# Side-chain substitutions in a minibinder against bacterial acyl carrier protein

The surface of bacterial acyl carrier protein covered by this 72-residue minibinder was a hydrophobic patch, formed by helices and adjoining loops and bordered by acidic and small polar residues. All structures and outcomes described here were computed, and none was measured in an experiment.

Target sequence: MNSIQNDVRNFVAENFLFGEDPASLHNDDSFLETGIIDSTGVLELVAFIEDHYDVAVDDDELVPENLDSIDRLITFIESKLKELA

Starting binder sequence: MPAEQLRKQRHRHRRLIALKAFVEEILASIESREGGSPEEAARLRRYIAELGEKIVAAARELARLEVKFGVN

This is the structural model for those sequences.
């Protein structure tokens, strides 16, 4: 998981953490409840996933269970890459 | 290309609809739990309202593109 976790944490830090210590973001923190990512930032996150991993995120996959924390993102990305295998 | 513009705009419109449902699910979770933050709920309601406005605007732009390219 280090490669996917690193990719995701770097993207979140570069685009949404303004002056905050990246270590303060815990893997199970909700992006929307904490306000780290706003609603339209979720679409930027999806675009990153689609472009970086060359996968498609379907409309029915746009759910908090897949996208609203680092842990959920890692699990979701792993499942998408496994489908390609 | 006109077909690619239409595909992108349809995709954006569907994504905004799905995103609004995404935020609504988180709001429902906050409201269902004891100790949920009224301030977080109010912020999410604001996001939902803003997404509603974006959905209407995206639908108008899609309709405009369909007229522009569908009659050609």
């Amino acid at each position: 998981m280090n490669s996917i976790q690193n990719d995701v944490r770097n993207f979140v830090a570069e685009n949404f953490l303004f002056g905050e210590d990246p270590a303060s973001l815990h893997n199970d923190d909700s992006f929307l409840e904490t306000g780290i990512i706003d609603s339209t930032g979720v679409l930027e996150l999806v675009a990153f996933i689609e472009d970086h991993y060359d996968v498609a995120v379907d409309d029915d996959e746009l759910v908090p269970e897949n996208l609203d924390s680092i842990d959920r993102l890692i699990t979701f990305i792993e499942s998408k890459l496994k489908e390609l295998a | 290309m006109p077909a690619e513009q239409l595909r992108k705009q349809r995709h954006r419109h569907r994504r905004l609809i799905a995103l609004k449902a995404f935020v609504e699910e988180i709001l429902a979770s906050i409201e269902s739990r004891e100790g949920g933050s009224p301030e977080e709920a109010a912020r999410l309601r604001r996001y939902i309202a803003e997404l509603g406005e974006k959905i209407v605007a995206a639908a108008r732009e899609l309709a405009r593109l369909e007229v522009k390219f569908g009659v050609n």

Target residues L32, V42, L43, L62, V63, P64 and L67 made up the patch, with E33, D38, S39, T40, E50 and D59 around it. The binder's first helix laid A18, L19, F22 and I26 across the hydrophobic residues, while its second helix ran along the target segment from L32 to T40. Each variant was made from and compared with the reference, meaning the best design up to that point, initially the starting sequence.

1. E40K reversed the charge of a residue in the binder's second helix that lay close to the similarly charged E33 of the target. Predicted binding was essentially unchanged, and the substitution was not kept. The lysine rested against E33 without forming a salt bridge, suggesting that relief of charge repulsion was worth little here by itself.

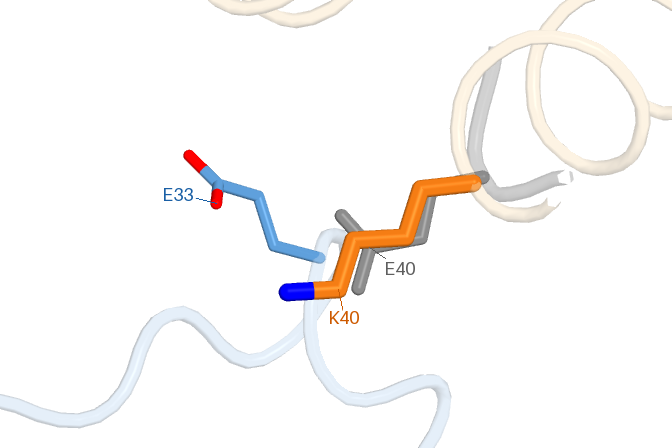
Binder substitution E40K beside target E33, with the old side chain in gray, the new one in orange and the target in blue. Here and below, any dashes link polar atoms that lie close in one sampled model; some don't hold up in repeat predictions, and the text doesn't count them.

2. K54R exchanged one basic residue for another in the second helix, where the lysine lay against target T40. The modelled interface neither improved nor deteriorated, so the reference stood. Arginine only grazed T40, and this contact probably contributed little.

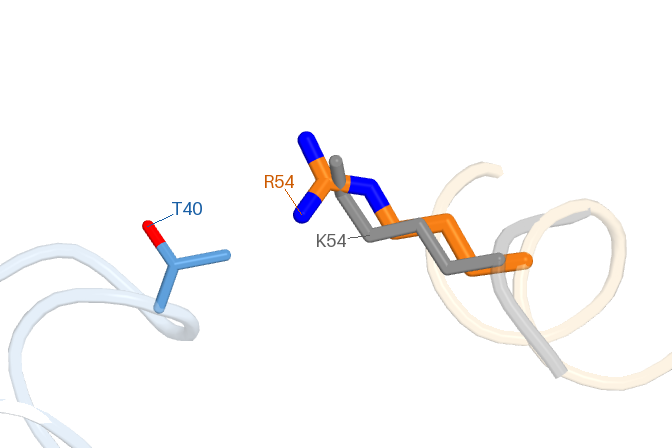
Binder substitution K54R beside target T40.

3. R15I and L51Y were introduced together. In the first helix, R15 had formed salt bridges with target E50 and D59, hydrogen-bonded to the backbone of V57 and touched L43 and L62; in the second, L51 had rested on target S39. The pair was predicted to impair binding severely and was discarded. Isoleucine retained only the L62 contact, while tyrosine added a hydrogen bond to the S39 backbone, and several neighbouring contacts shifted. Either the lost polar interactions or the bulk of the ring could have been responsible.

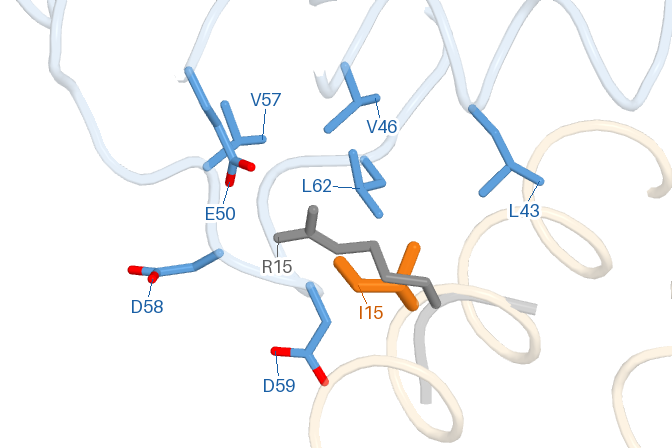
Binder substitution R15I with target L43, E50, V57, D59 and L62.

4. R43I replaced a second-helix arginine that hydrogen-bonded to the backbone of target L32 and E33. The modelled interface deteriorated sharply, and arginine was retained. Isoleucine found no stable partner, binder L44 and Y47 lost contact with target L32, and binder L19 lost target S39. The arginine's long reach and hydrogen-bond donors probably anchored the helix to this target loop.

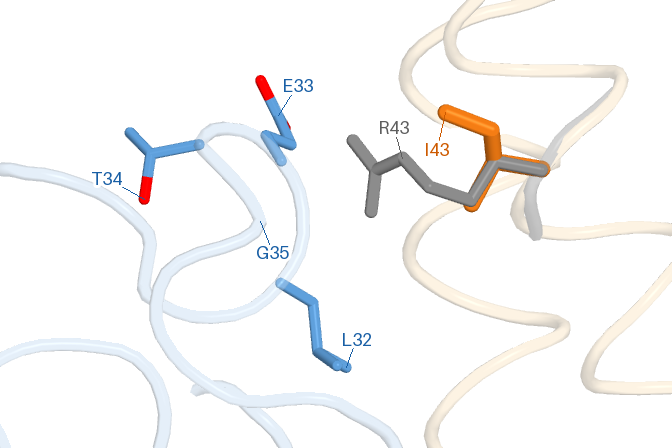
Binder substitution R43I with target L32, E33, T34 and G35.

5. L19F placed an aromatic ring in the first helix, where leucine had nestled against target S39, V42 and L43. It was predicted to impair binding greatly and was not adopted. Phenylalanine kept those partners and also reached target L32, while binder E50 gained a hydrogen bond to target S39. The added contacts did not explain the result, although the ring may have been too large for the site.

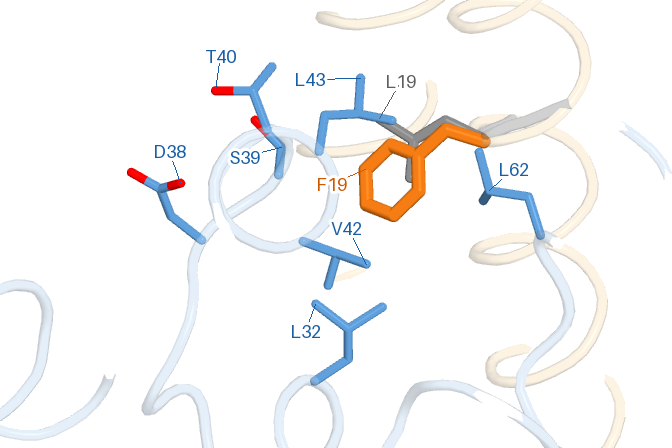
Binder substitution L19F among target L32, S39, V42 and L43.

6. Y47M removed a second-helix ring that lay across target L32, D38 and S39. Predicted binding stayed about level, leaving the reference in place. Methionine touched the same residues, though binder R15, L44 and K54 lost contact with target L43, L32 and T40, respectively. An aromatic side chain was apparently dispensable here.

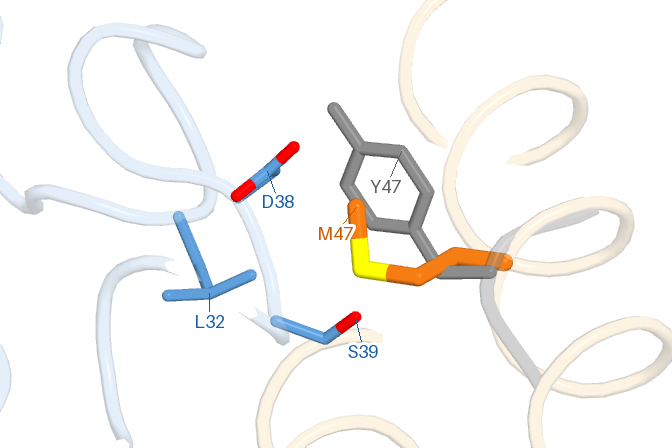
Binder substitution Y47M with target L32, D38 and S39.

7. L19S put a small polar residue in place of the leucine that met target S39, V42 and L43. The modelled interface deteriorated, and leucine stayed. Serine reached only L43, and new contacts from binder L16 to target L43 and from binder E50 to target S39 did not compensate. It probably left too much of the hydrophobic patch uncovered.

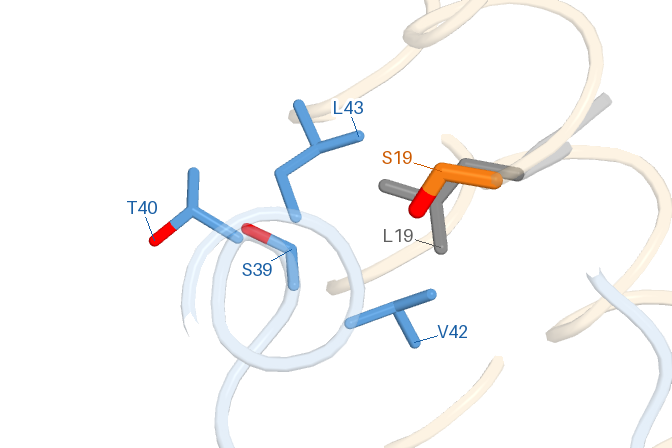
Binder substitution L19S with target S39, T40, V42 and L43.

8. R14N neutralised a first-helix residue that formed a salt bridge with target D59. There was no appreciable change in predicted binding, and the variant was set aside. Asparagine made only marginal contact with D59, which implied that this salt bridge added little, as is common for ion pairs exposed to water.

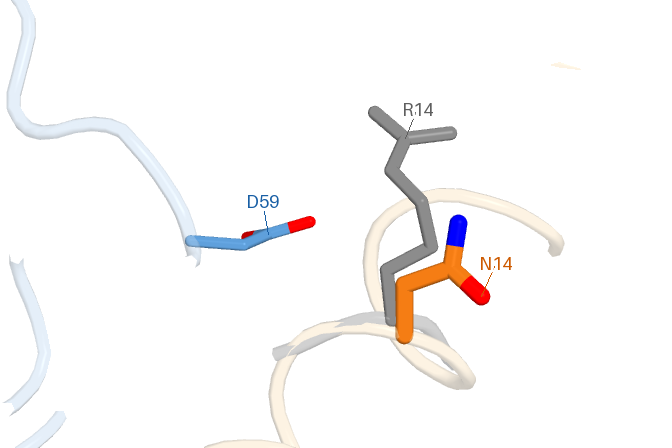
Binder substitution R14N beside target D59.

9. L51H introduced a polar ring where leucine had leaned on target S39. This was predicted to impair binding and was not carried forward. Histidine remained against S39 and hydrogen-bonded to it, but the bond may not have repaid the cost of fitting a rigid ring so close to the target.

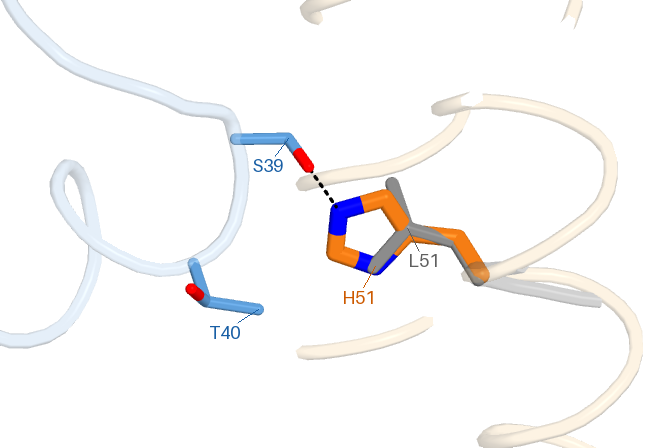
Binder substitution L51H with target S39 and T40.

10. L19T shortened the side chain contacting target S39, V42 and L43. The modelled interface held roughly steady, and the reference kept its leucine. Threonine touched only V42. Its methyl group may have supplied nonpolar contact that serine lacked, without the bulk of phenylalanine.

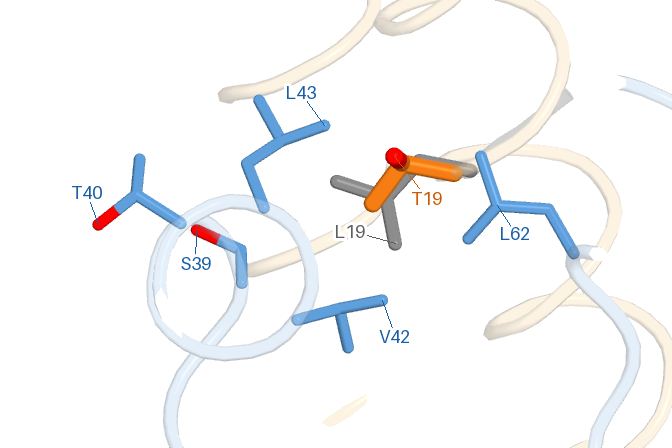
Binder substitution L19T among target S39, V42, L43 and L62.

11. R15M and Y47D altered both helices at once. R15 had engaged target E50, D59 and the V57 backbone through polar interactions while touching L43 and L62, and Y47 had covered target L32, D38 and S39. Together the substitutions were predicted to improve binding, and this variant became the reference. Methionine lay against target D59 and L62, and aspartate hydrogen-bonded to both the side chain and the backbone of S39. Binder R14 and A18 also settled against D59, while K54 left target T40. A short carboxylate is well suited to accepting such hydrogen bonds, and methionine to covering a leucine, but neither substitution was tested alone, so the gain could not be assigned.

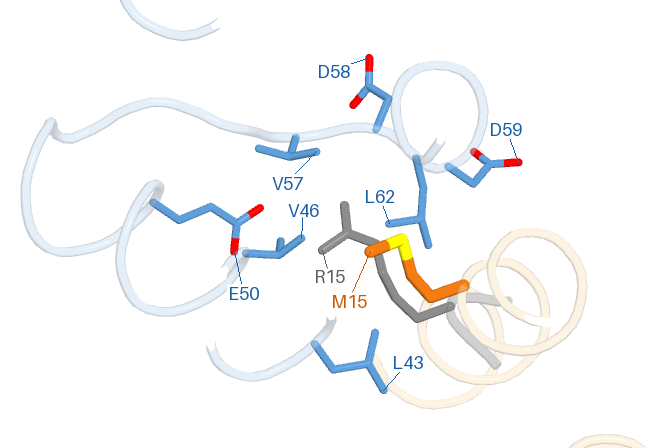
Binder substitution R15M with target L43, E50, V57, D59 and L62.

12. E40D shortened the acidic side chain that, in the new reference, pressed against target E33 despite their shared charge. The modelled interface improved, and the substitution joined R15M and Y47D in the reference. Aspartate scarcely reached E33. Because lysine had made no difference in the earlier background, withdrawing a long side chain may have mattered more than the sign of its charge.

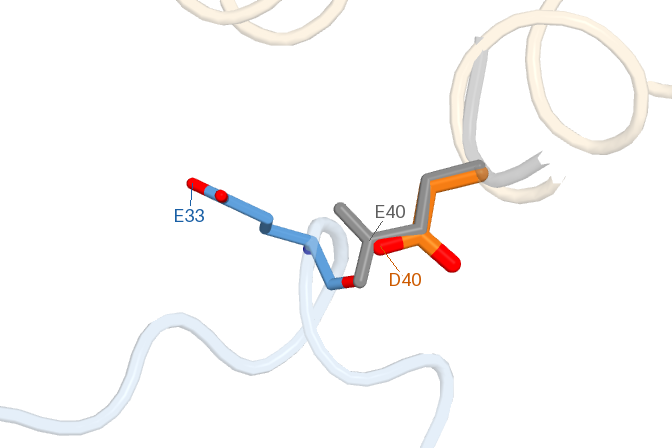
Binder substitution E40D beside target E33.

13. R43M put a flexible nonpolar chain in place of the arginine bonded to the backbone of target L32 and E33. A large loss of binding was predicted, and the reference was unchanged. Methionine merely brushed target G35. Length and flexibility seemed insufficient without groups able to donate hydrogen bonds to the loop.

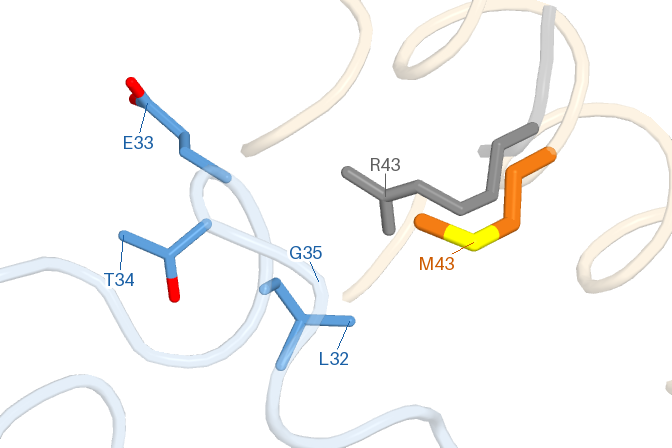
Binder substitution R43M with target L32, E33, T34 and G35.

14. R43Y replaced the same arginine, the partner of the target's L32 and E33 backbone, with a ring bearing a hydroxyl. The modelled interface deteriorated greatly, so arginine again remained. Tyrosine touched and hydrogen-bonded to target D38 instead. A bond to another site apparently could not replace the hold on the loop backbone.

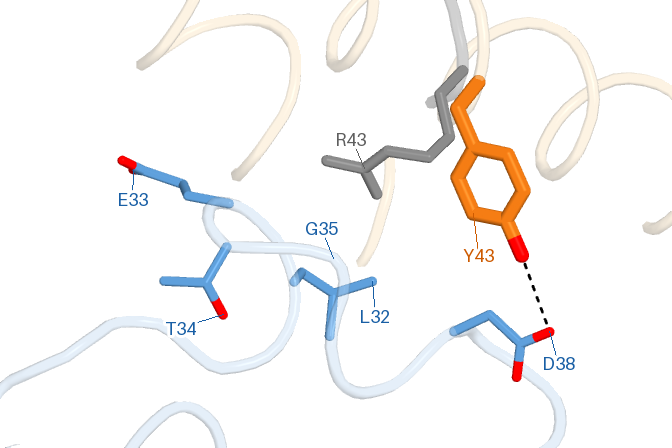
Binder substitution R43Y with target L32, E33, G35 and D38.

15. A18S and L51F were combined, changing a first-helix alanine that touched target D59 and L62 and the leucine beside target S39. The variant was predicted to impair binding strongly and was dropped. Serine kept alanine's contacts and added a hydrogen bond to the D59 backbone, while phenylalanine met S39 and T40. However, binder L19 lost contact with S39, and binder D47 lost its bond to the S39 backbone. Crowding by the ring would fit the other results at position 51, although a cost from serine could not be excluded.

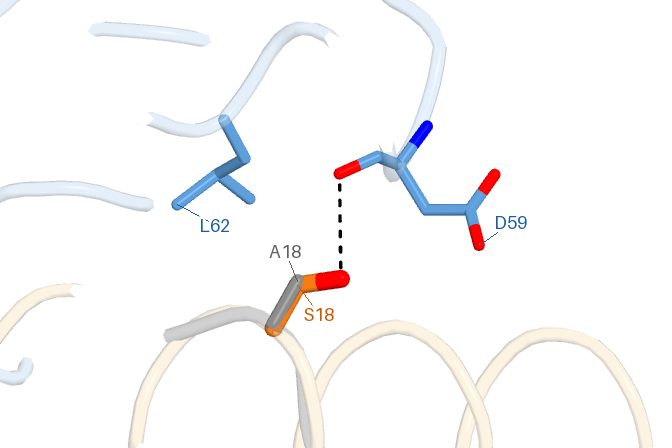
Binder substitution A18S with target D59 and L62.

16. L44I moved the branch point of a second-helix side chain that rested on target L32. Predicted binding was much the same, and leucine was retained. Isoleucine made only glancing contact with L32, suggesting that close packing from this position was not essential.

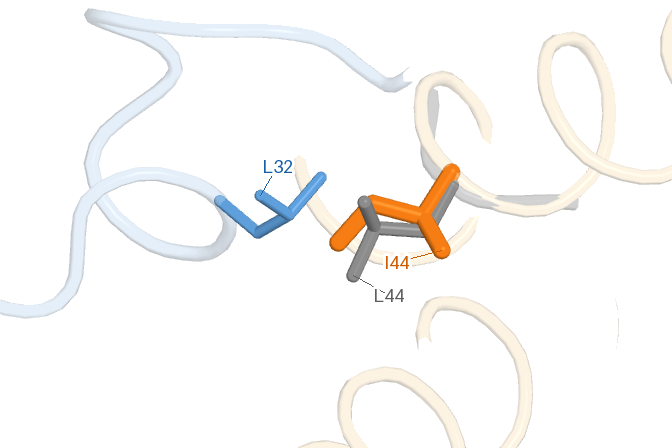
Binder substitution L44I beside target L32.

17. L51V trimmed the leucine that sat against target S39. The substitution was predicted to improve binding and entered the reference. Valine hardly contacted S39, so added contact did not account for the gain. Since every variant with a ring here had fared worse, a smaller side chain plausibly let the second helix sit more comfortably against the target.

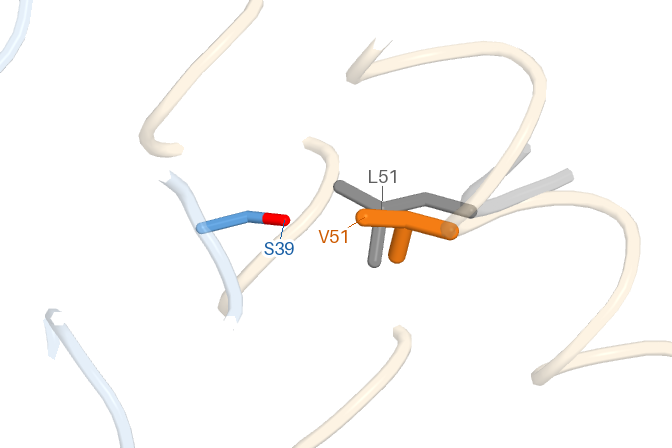
Binder substitution L51V beside target S39.

The best design overall carried R15M, E40D, Y47D and L51V. Its interface was modelled with confidence, and it was predicted to bind far better than the starting design.

Final binder sequence: MPAEQLRKQRHRHRMLIALKAFVEEILASIESREGGSPEDAARLRRDIAEVGEKIVAAARELARLEVKFGVN

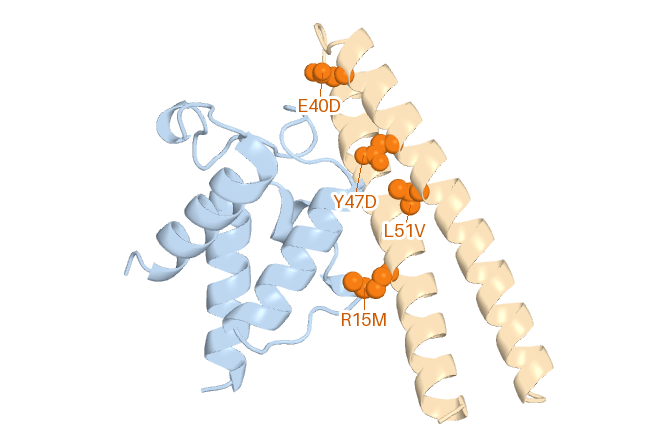
The final complex, with the target in pale blue, the binder in pale orange and the side chains that differ from the start as orange spheres.

Taken together, the predictions favoured a binder that covered the hydrophobic patch and made well-placed hydrogen bonds along its border. The clearest requirement was arginine at binder position 43, bonded to the backbone of target L32 and E33. Position 19 suited a moderately sized side chain with some nonpolar surface, leucine or threonine, against target V42. Binder F22 and I26 covered much of the remaining patch, and binder R33 paired with target E33, although these positions were never varied. The predictions also favoured methionine at 15 combined with aspartate at 47, the latter bonded to target S39, and short side chains at 40 (aspartate) and 51 (valine). Positions 14, 44 and 54 tolerated the replacements tried. The changes to avoid, on this computed evidence, were replacing binder R43, placing a ring at 19 or 51, and shrinking position 19 to serine, even where such changes brought new contacts.